User: How does a binder grip a site where acidic side chains, histidines and tyrosines sit among hydrophobic patches? Any polar group it buries needs a partner to replace water. My target is a DarT domain-containing protein from Bacillota, and my binder is a nanobody.

Target: MEYIFEDYTKTKKVYHIVSLNDLDRVIKNGICYDDKITYNTKYKGFHDYIDKFKGKNIPSWVMRSKCIFASLNYKKDHNFHSHSAILSVNIDEERCWIANENLANVIYEPFALRNTVTFENCKSFLDKNGERILKKYWDTSISFKENLKVRKDLKKGYDAEVLICHPISKEDIQILYICSDHKIMSLEQFNMYFS

Starting nanobody: QVQLVESGGGLVQAGGSLRLSCAASGFTISNADLRWYRQAPGKEREWVAAIFAATGRIYYADSVKGRFTISRDNAKNTVYLQMNSLKPEDTAVYYCNVIYREKGGPIYDYWGQGTQVTVSA

In silico complex, binder last:
């Protein structure tokens, strides 16, 4: 029992996490790719940088800059952020993509520091290695449907991120757990403690 | 409630040492990118050191390499900056910065209130 949830083939759910501060809005309105302030101020540039290296074989609707990120599962020892809700969501499998987040994470560090006056090696690293690594990110990515056969999400070294390239309506969202003060609890338990 | 509380700043003579602490609550630092920044009067905030969660790799600004050491104690949920061979140009307010990226979820960007480090000639 290495994972928190049953496999997608049984549940047909992927998982998205929101701050409790956003929970009411999300339950009422659904989820969109640009509904967080950090999207515009911090992460749009990073997503645009990765999208620049998409190969021709990647469908045009697959964009990190216009997707919602989700997980297929969590390992049992995963430490969720306090003040969070764990949501299960229904998806359109035809409009979802799977990629290796480990490769994006290698680029995040140099990208985040690229313009630091005192750390010039990050820009040099990106200029020398960025294209190769991000082409590998896209070349090893796969449609959600094909991943159900290949199961890259279960392979060591492949930390699968789900790119949901469509909005999620409120009807497709279920609250599974609340993480508060380092405790994970069901919605029922949360309501009992904080009614 | 997430909090970052910095401590350990003060007045020190050039060549001296200080150890800054940043105690975190509301999440575990083992899953977060950990950074120290500093801001001298009239200057922009500049990056000093980082530990990146995904790789465990540690980076330093060139101006502090060999003199400063970033570390963490996961049991105390605290990140440290050991500052040796301090120079007057190290005088600044030092800020702890934590970026927690929840897999399949939001990105949290937290800042401490800062602690003053003053290095006298």
């Amino acid at each position: 029992m290495e994972y928190i949830f049953e496999d997608y083939t049984k549940t047909k759910k992927v998982y998205h996490i929101v701050s409790l501060n956003d929970l009411d809005r999300v339950i009422k309105n659904g989820i969109c790719y640009d509904d967080k302030i950090t999207y515009n101020t911090k992460y749009k540039g990073f997503h645009d940088y990765i999208d620049k290296f998409k190969g021709k074989n990647i469908p045009s609707w697959v964009m990190r800059s216009k997707c919602i990120f989700a997980s297929l599962n969590y390992k049992k020892d995963h430490n969720f952020h306090s003040h969070s809700a764990i949501l299960s969501v229904n998806i359109d499998e035809e409009r979802c993509w799977i990629a290796n987040e480990n490769l994006a994470n290698v680029i995040y560090e140099p990208f985040a520091l690229r313009n630091t006056v005192t750390f010039e090696n990050c820009k040099s690293f990106l200029d020398k290695n960025g294209e190769r690594i991000l082409k590998k990110y896209w070349d090893t990515s796969i449609s959600f449907k094909e991943n159900l056969k290949v199961r890259k999400d279960l392979k060591k070294g492949y930390d699968a991120e789900v790119l949901i390239c469509h909005p999620i309506s409120k009807e497709d969202i279920q609250i599974l757990y609340i993480c508060s003060d380092h405790k994970i609890m069901s919605l029922e338990q949360f309501n009992m403690y904080f009614s | 409630q997430v909090q970052l509380v910095e401590s350990g700043g003060g007045l020190v003579q050039a060549g001296g040492s200080l150890r800054l602490s940043c105690a975190a609550s509301g999440f575990t630092i083992s899953n977060a990118d950990l950074r120290w920044y500093r801001q001298a009067p009239g200057k922009e905030r500049e990056w000093v050191a980082a530990i990146f969660a995904a790789t465990g790799r540690i980076y330093y600004a060139d101006s502090v390499k060999g003199r400063f050491t970033i570390s963490r104690d996961n049991a105390k949920n605290t990140v440290y900056l050991q500052m040796n061979s301090l120079k007057p140009e190290d005088t600044a307010v030092y800020y702890c910065n934590v970026i927690y990226r929840e897999k399949g979820g939001p990105i949290y960007d937290y800042w401490g209130q800062g602690t003053q480090v003053t290095v006298s000639a």

Model: It has to match both shape and chemistry. Every structure and effect described here is computed, not measured. Each mutant is compared with the parent, the best design up to that point. Numbering runs sequentially along each chain, without an antibody scheme.

User: Does K103Y leave binding unchanged?

Model: No, predicted binding goes down. K103, in the binder's CDR3 loop, forms salt bridges with target E101 and D159, hydrogen-bonds to the A160 backbone and lies against S71 and Y74. Tyrosine lacks the positive charge that suits this acidic spot, a likely cause, though the mutant cannot be placed reliably. The parent keeps lysine.

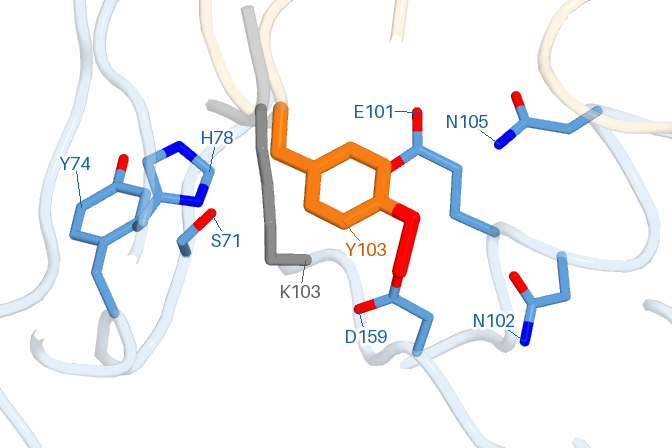
K103Y near target Y74, E101 and D159, with the old side chain gray, the new one orange and target residues blue. These views use one predicted model apiece and draw its polar contacts as dashes; the description keeps to bonds found in a majority of the models.

User: What's the binding outcome of T28A/Y108H?

Model: A large predicted reduction. T28 in CDR1 only grazes target N79, while binder Y108 in CDR3 rests on target H81. The swaps remove a hydroxyl and shrink a ring, but the resulting pose is uncertain and neither can be blamed alone. Both are dropped.

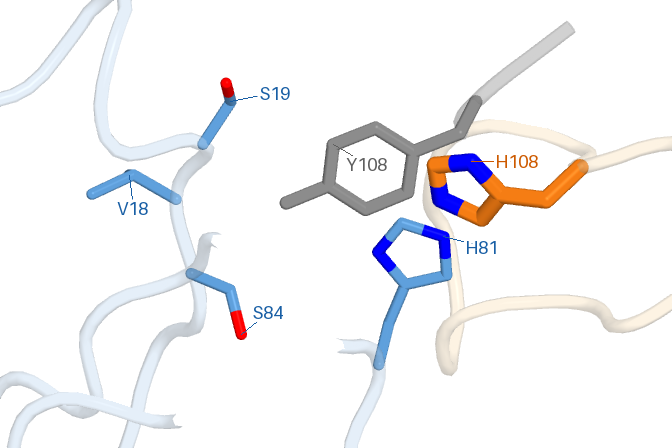
Y108H beside target V18, S19, H81 and S84.

User: Does G104P/P106A strengthen how the binder holds onto the target?

Model: No, modelled binding gets much weaker, so the parent stands. In CDR3, the G104 backbone hydrogen-bonds to target H16 and I17, and P106 sits against target I17 and V18. Proline at 104 removes a backbone NH and restricts the turn, while alanine at 106 loosens it. Either could matter, and no dependable pose emerges.

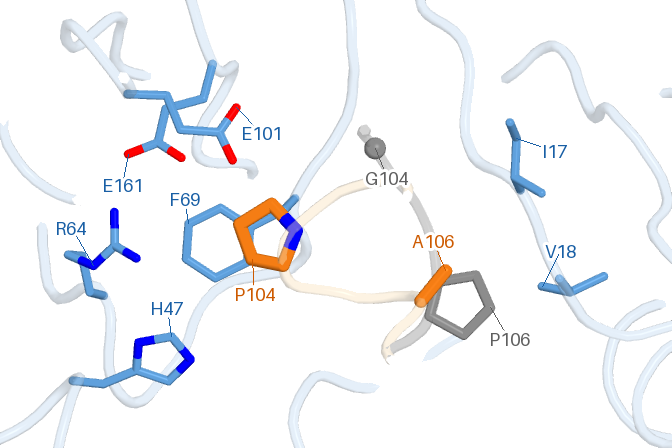
G104P/P106A laid onto the parent's pose, near target I17, V18 and F69.

User: Does R35N make this a weaker binder?

Model: Not weaker, just about equivalent in the prediction. R35 in CDR1 brushes target Y108 and A112, and the shorter asparagine finds no steady partner. Hydrogen bonds to target S82 and H81 also disappear elsewhere, apparently at little cost. With nothing gained, arginine stays.

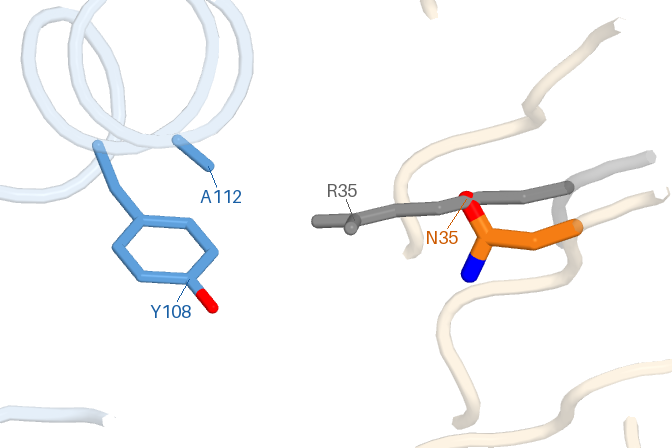
R35N with target Y108 and A112.

User: Is I99L/E102M likely to be harmful to binding?

Model: No, it is predicted to be beneficial, and this CDR3 mutant becomes the parent. Position 99 stays in light contact with target Y108. Binder E102 lies against target I17 and F80 and hydrogen-bonds to H78, whereas methionine rests on I17 and H81. Binder N31 also gains a bond to the target's N79 backbone. Avoiding a partly buried charge may help, but the swaps' contributions cannot be separated.

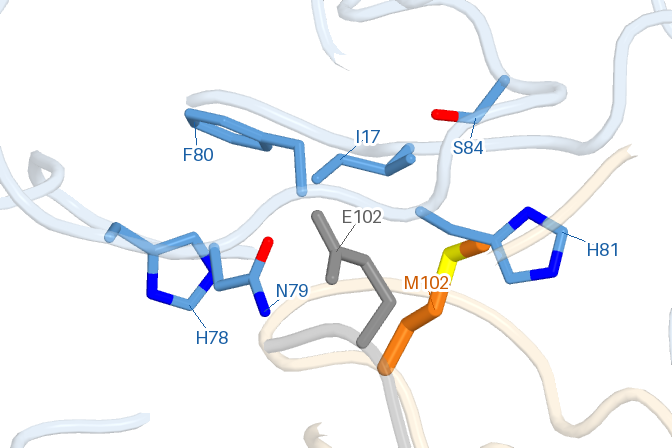
E102M among target I17, H78, F80 and H81.

User: Does Y108T leave binding unchanged?

Model: No, predicted binding falls sharply. In this parent, binder Y108 lies across target V18 and S19, hydrogen-bonding to D22 and the S19 backbone. Threonine has a hydroxyl but probably lacks the reach, although its placement is uncertain. Tyrosine stays.

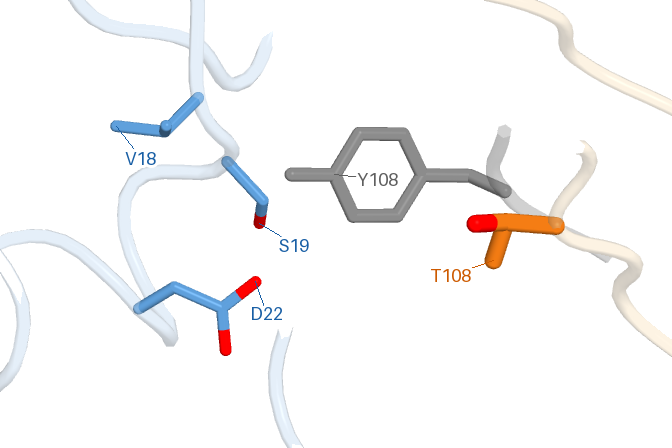
Y108T laid onto the parent's pose, beside target V18, S19 and D22.

User: What's the binding outcome of R101S?

Model: A large computed reduction, with no trustworthy pose. R101 in CDR3 leans on target Y108. Arginine's long chain and flat, charged tip suit an aromatic neighbor, and serine probably cannot replace that surface. The swap is dropped.

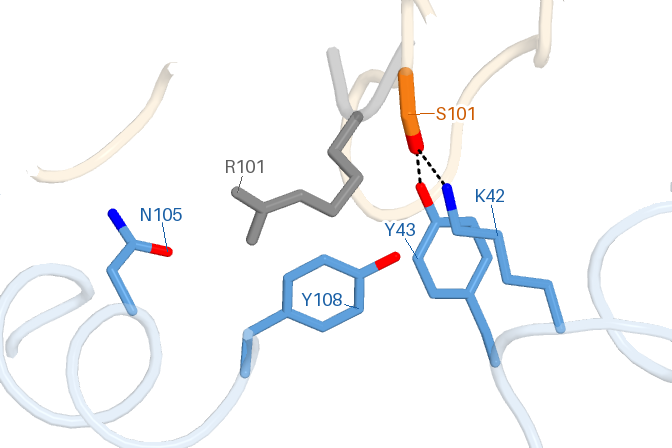
R101S near target K42, Y43, N105 and Y108.

User: Does F27L strengthen the binder's hold?

Model: Yes, it strengthens predicted binding and joins the parent. F27 in CDR1 rests on target H81, with its backbone bonded to S82. Leucine only skims both, but binder T28 gains a hydrogen bond to target H182. A smaller side chain may let the loop settle better.

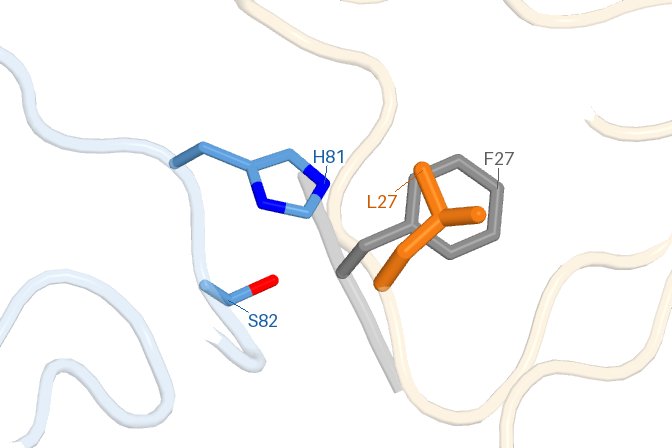
F27L beside target H81 and S82.

User: Might G26L make it a weaker binder?

Model: Not weaker; it is predicted to be stronger, in fact, and is carried forward. Either residue at this CDR1 position merely brushes target S82 and H83. Elsewhere, binder Y110 gains a hydrogen bond to target S19, while binder M102 leaves target H81. The local contacts do not explain the gain.

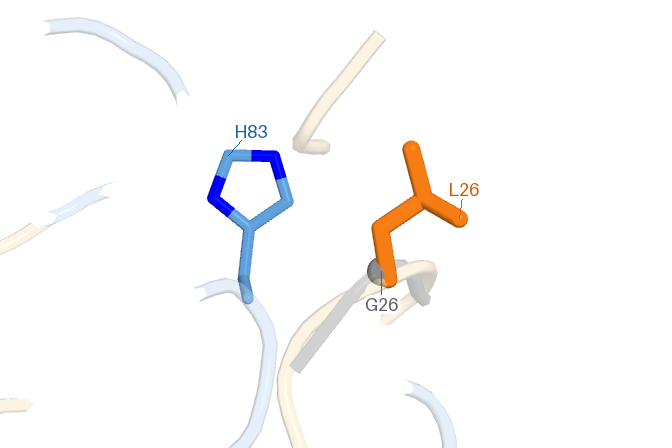
G26L next to target H83.

User: Is R101G likely to be harmful?

Model: Yes, it is expected to be very harmful. Arginine's contact with target Y108 goes, glycine only grazes target H81, and binder N31 loses its backbone bond to that histidine. As with serine, the missing long side chain seems to matter. Arginine stays.

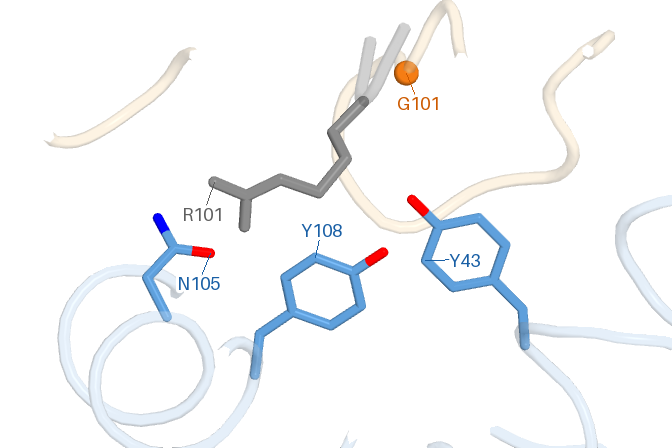
R101G with target Y43, N105 and Y108.

User: Does T55Y/Y59W leave binding unchanged?

Model: No, modelled binding drops steeply. Both original CDR2 residues hydrogen-bond to target E109. The mutant sits differently and loses both bonds, with Y55 against target N102 and V106, and W59 still on target L113. Larger rings may spoil the fit around the carboxylate, but neither swap is tested alone. Neither is kept.

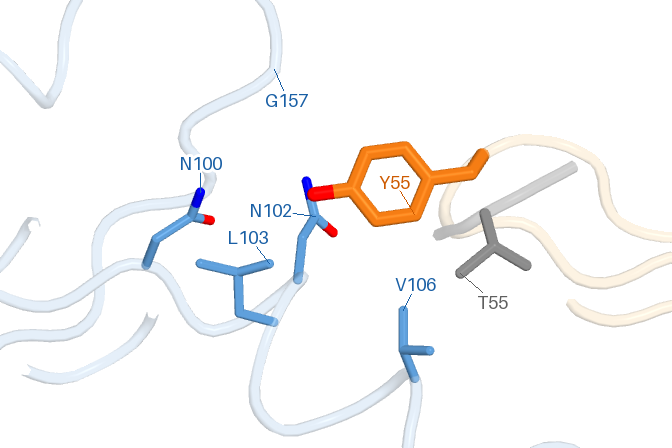
T55Y near target N102 and V106, with the parent laid onto the new pose.

User: What's the binding outcome of Y100V?

Model: A large predicted reduction, so the parent stands. Y100 in CDR3 lies against target H81 and hydrogen-bonds to S82. Valine, with neither ring nor hydroxyl, instead meets target N79 in a different pose. Tyrosine may help set the binder's orientation.

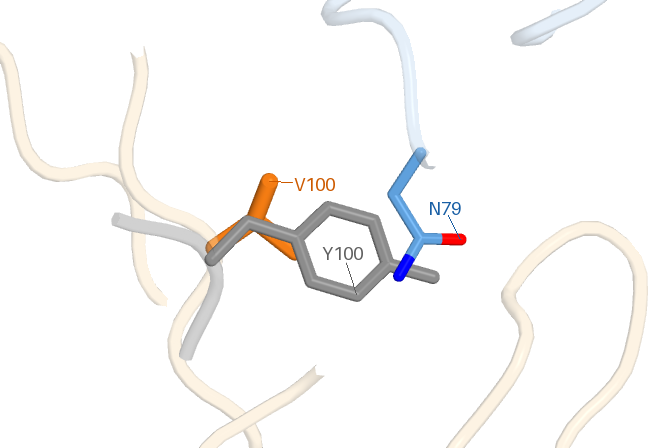
Y100V beside target N79, with the parent laid onto the new pose.

User: Does N31K strengthen the hold on the target?

Model: No, predicted binding gets weaker. N31 in CDR1 hydrogen-bonds to the backbone of target N79 and F80, and through its own backbone to H81. Lysine still touches N79 but makes none of these bonds, suggesting that the short amide fits better. Asparagine stays.

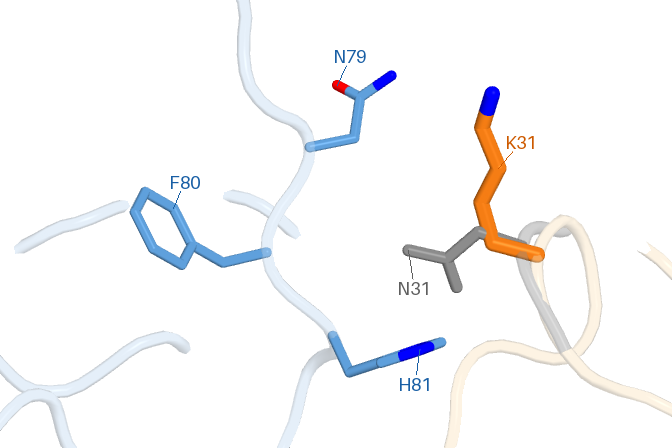
N31K alongside target N79, F80 and H81.

User: Would G105I make this a weaker binder?

Model: Yes, a far weaker one in the prediction. G105 in CDR3 lightly touches target H16, I17 and F69. Isoleucine meets target H81 instead, while binder K103 loses its contacts with target Y74 and binder N31 its backbone bond to H81. Bulk here may distort the loop, and gains elsewhere do not compensate. The swap is dropped.

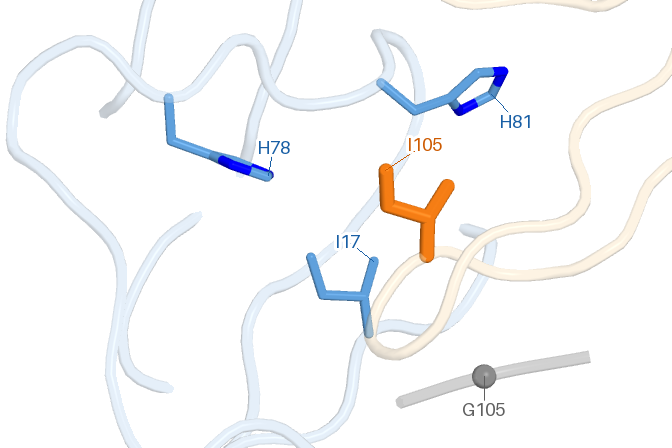
G105I near target I17, H78 and H81, with the parent laid onto the new pose.

User: Is G105Y likely to be harmful?

Model: Yes, the predicted harm is large. Tyrosine touches more than glycine does, reaching target H16, I17, V18 and Y39. Yet the pose shifts, and binder K103 and N31 lose the same contacts as with isoleucine. Extra packing apparently comes at their expense, so glycine stays.

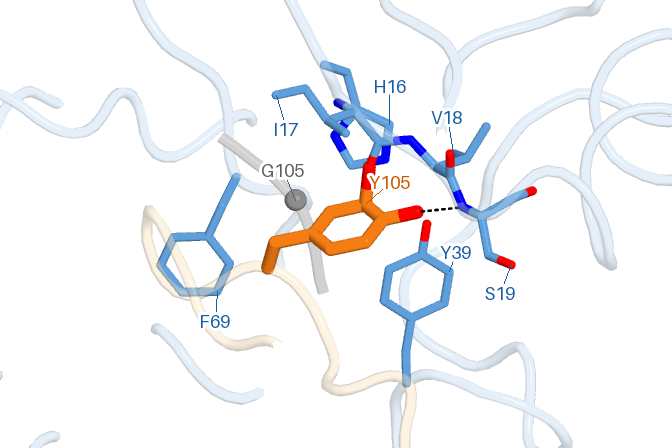
G105Y among target H16, I17, V18 and Y39.

User: Does G104K/Y108L leave binding unchanged?

Model: No, computed binding goes far down. Lysine may crowd the turn where G104 bonds to target H16 and I17, and leucine lacks the hydroxyl that binder Y108 offers target S19 and D22. With simultaneous swaps and an unreliable pose, the cause remains open. Both are dropped.

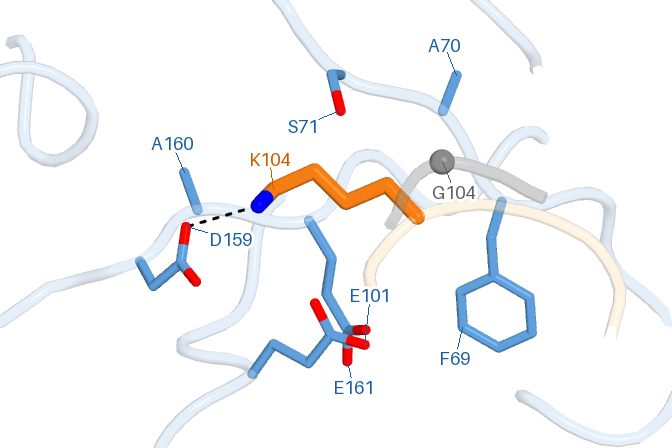
G104K near target F69, S71, E101 and D159.

User: What's the binding outcome of Y100T?

Model: A large predicted reduction. In a changed pose, threonine touches target N79 and hydrogen-bonds to H81, replacing tyrosine's packing on H81 and bond to S82. Together with valine, this suggests that a short branched residue is inadequate, polar or not. Tyrosine stays.

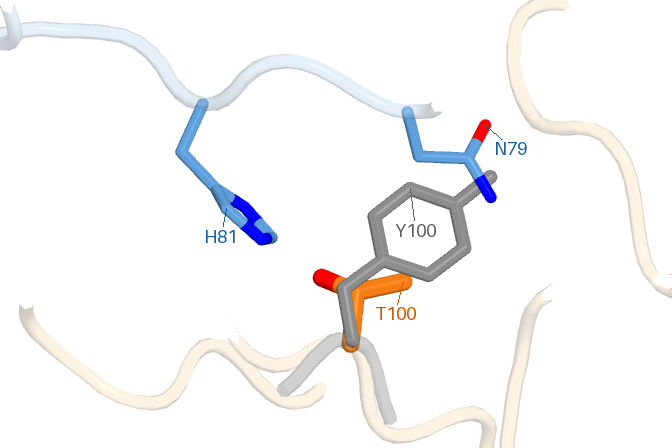
Y100T with target N79 and H81, the parent laid onto the new pose.

User: Does P106D strengthen the binder's hold?

Model: No, predicted binding stays roughly where it was. This CDR3 proline now rests on target T38 and Y39, and aspartate trades those contacts for a salt bridge with target K36. The exchange appears about even, and the parent keeps proline.

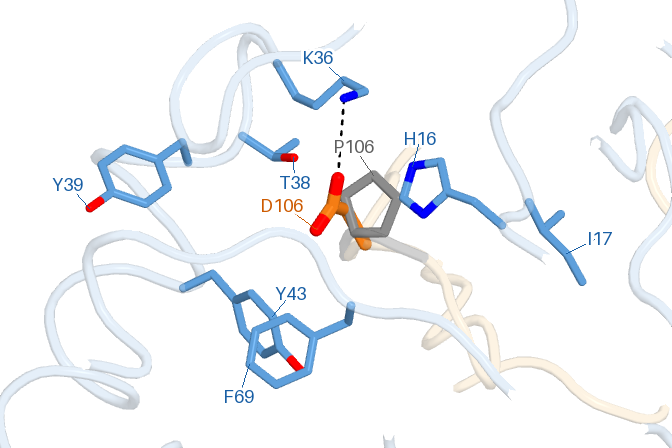
P106D near target K36, T38 and Y39.

User: Which design comes out best overall?

Model: The one carrying G26L/F27L/I99L/E102M. It is predicted to bind far better than the start, with a confidently modelled interface.

Final nanobody: QVQLVESGGGLVQAGGSLRLSCAASLLTISNADLRWYRQAPGKEREWVAAIFAATGRIYYADSVKGRFTISRDNAKNTVYLQMNSLKPEDTAVYYCNVLYRMKGGPIYDYWGQGTQVTVSA

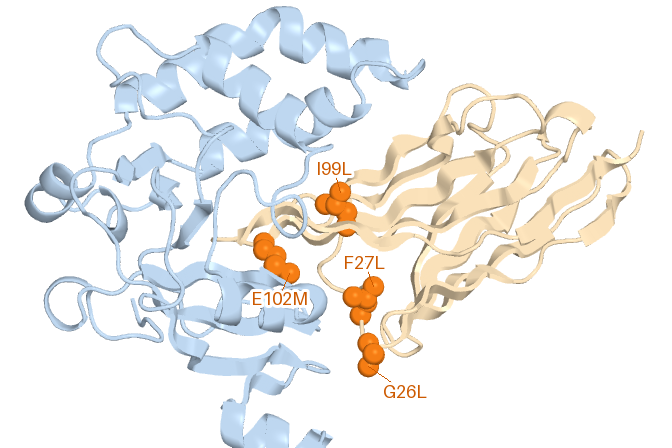
The final complex, with the target pale blue, the binder pale orange and the side chains changed by G26L/F27L/I99L/E102M as orange spheres.

User: What does this target want from a binder?

Model: The predictions favor an interface carried largely by CDR3. That means a positive charge at 103 for target E101 and D159, and a long arginine at 101 against target Y108. Tyrosine suits binder position 100, beside target H81 and S82, and position 108, beside target S19 and D22. Glycine is favored at 105 and probably 104, though the latter changes only in paired swaps.

Outside CDR3, they favor a short amide at 31 for the target backbone and, more tentatively, hydroxyls at 55 and 59 for target E109. The gains come from hydrophobic residues around these anchors: leucines at 26 and 27, and L99 with M102 as a pair. Binder positions 35 and 106 tolerate the single swaps tried. The predictions argue against shortening the anchors, removing the charge at 103 or adding bulk at 105, even when that creates new contacts.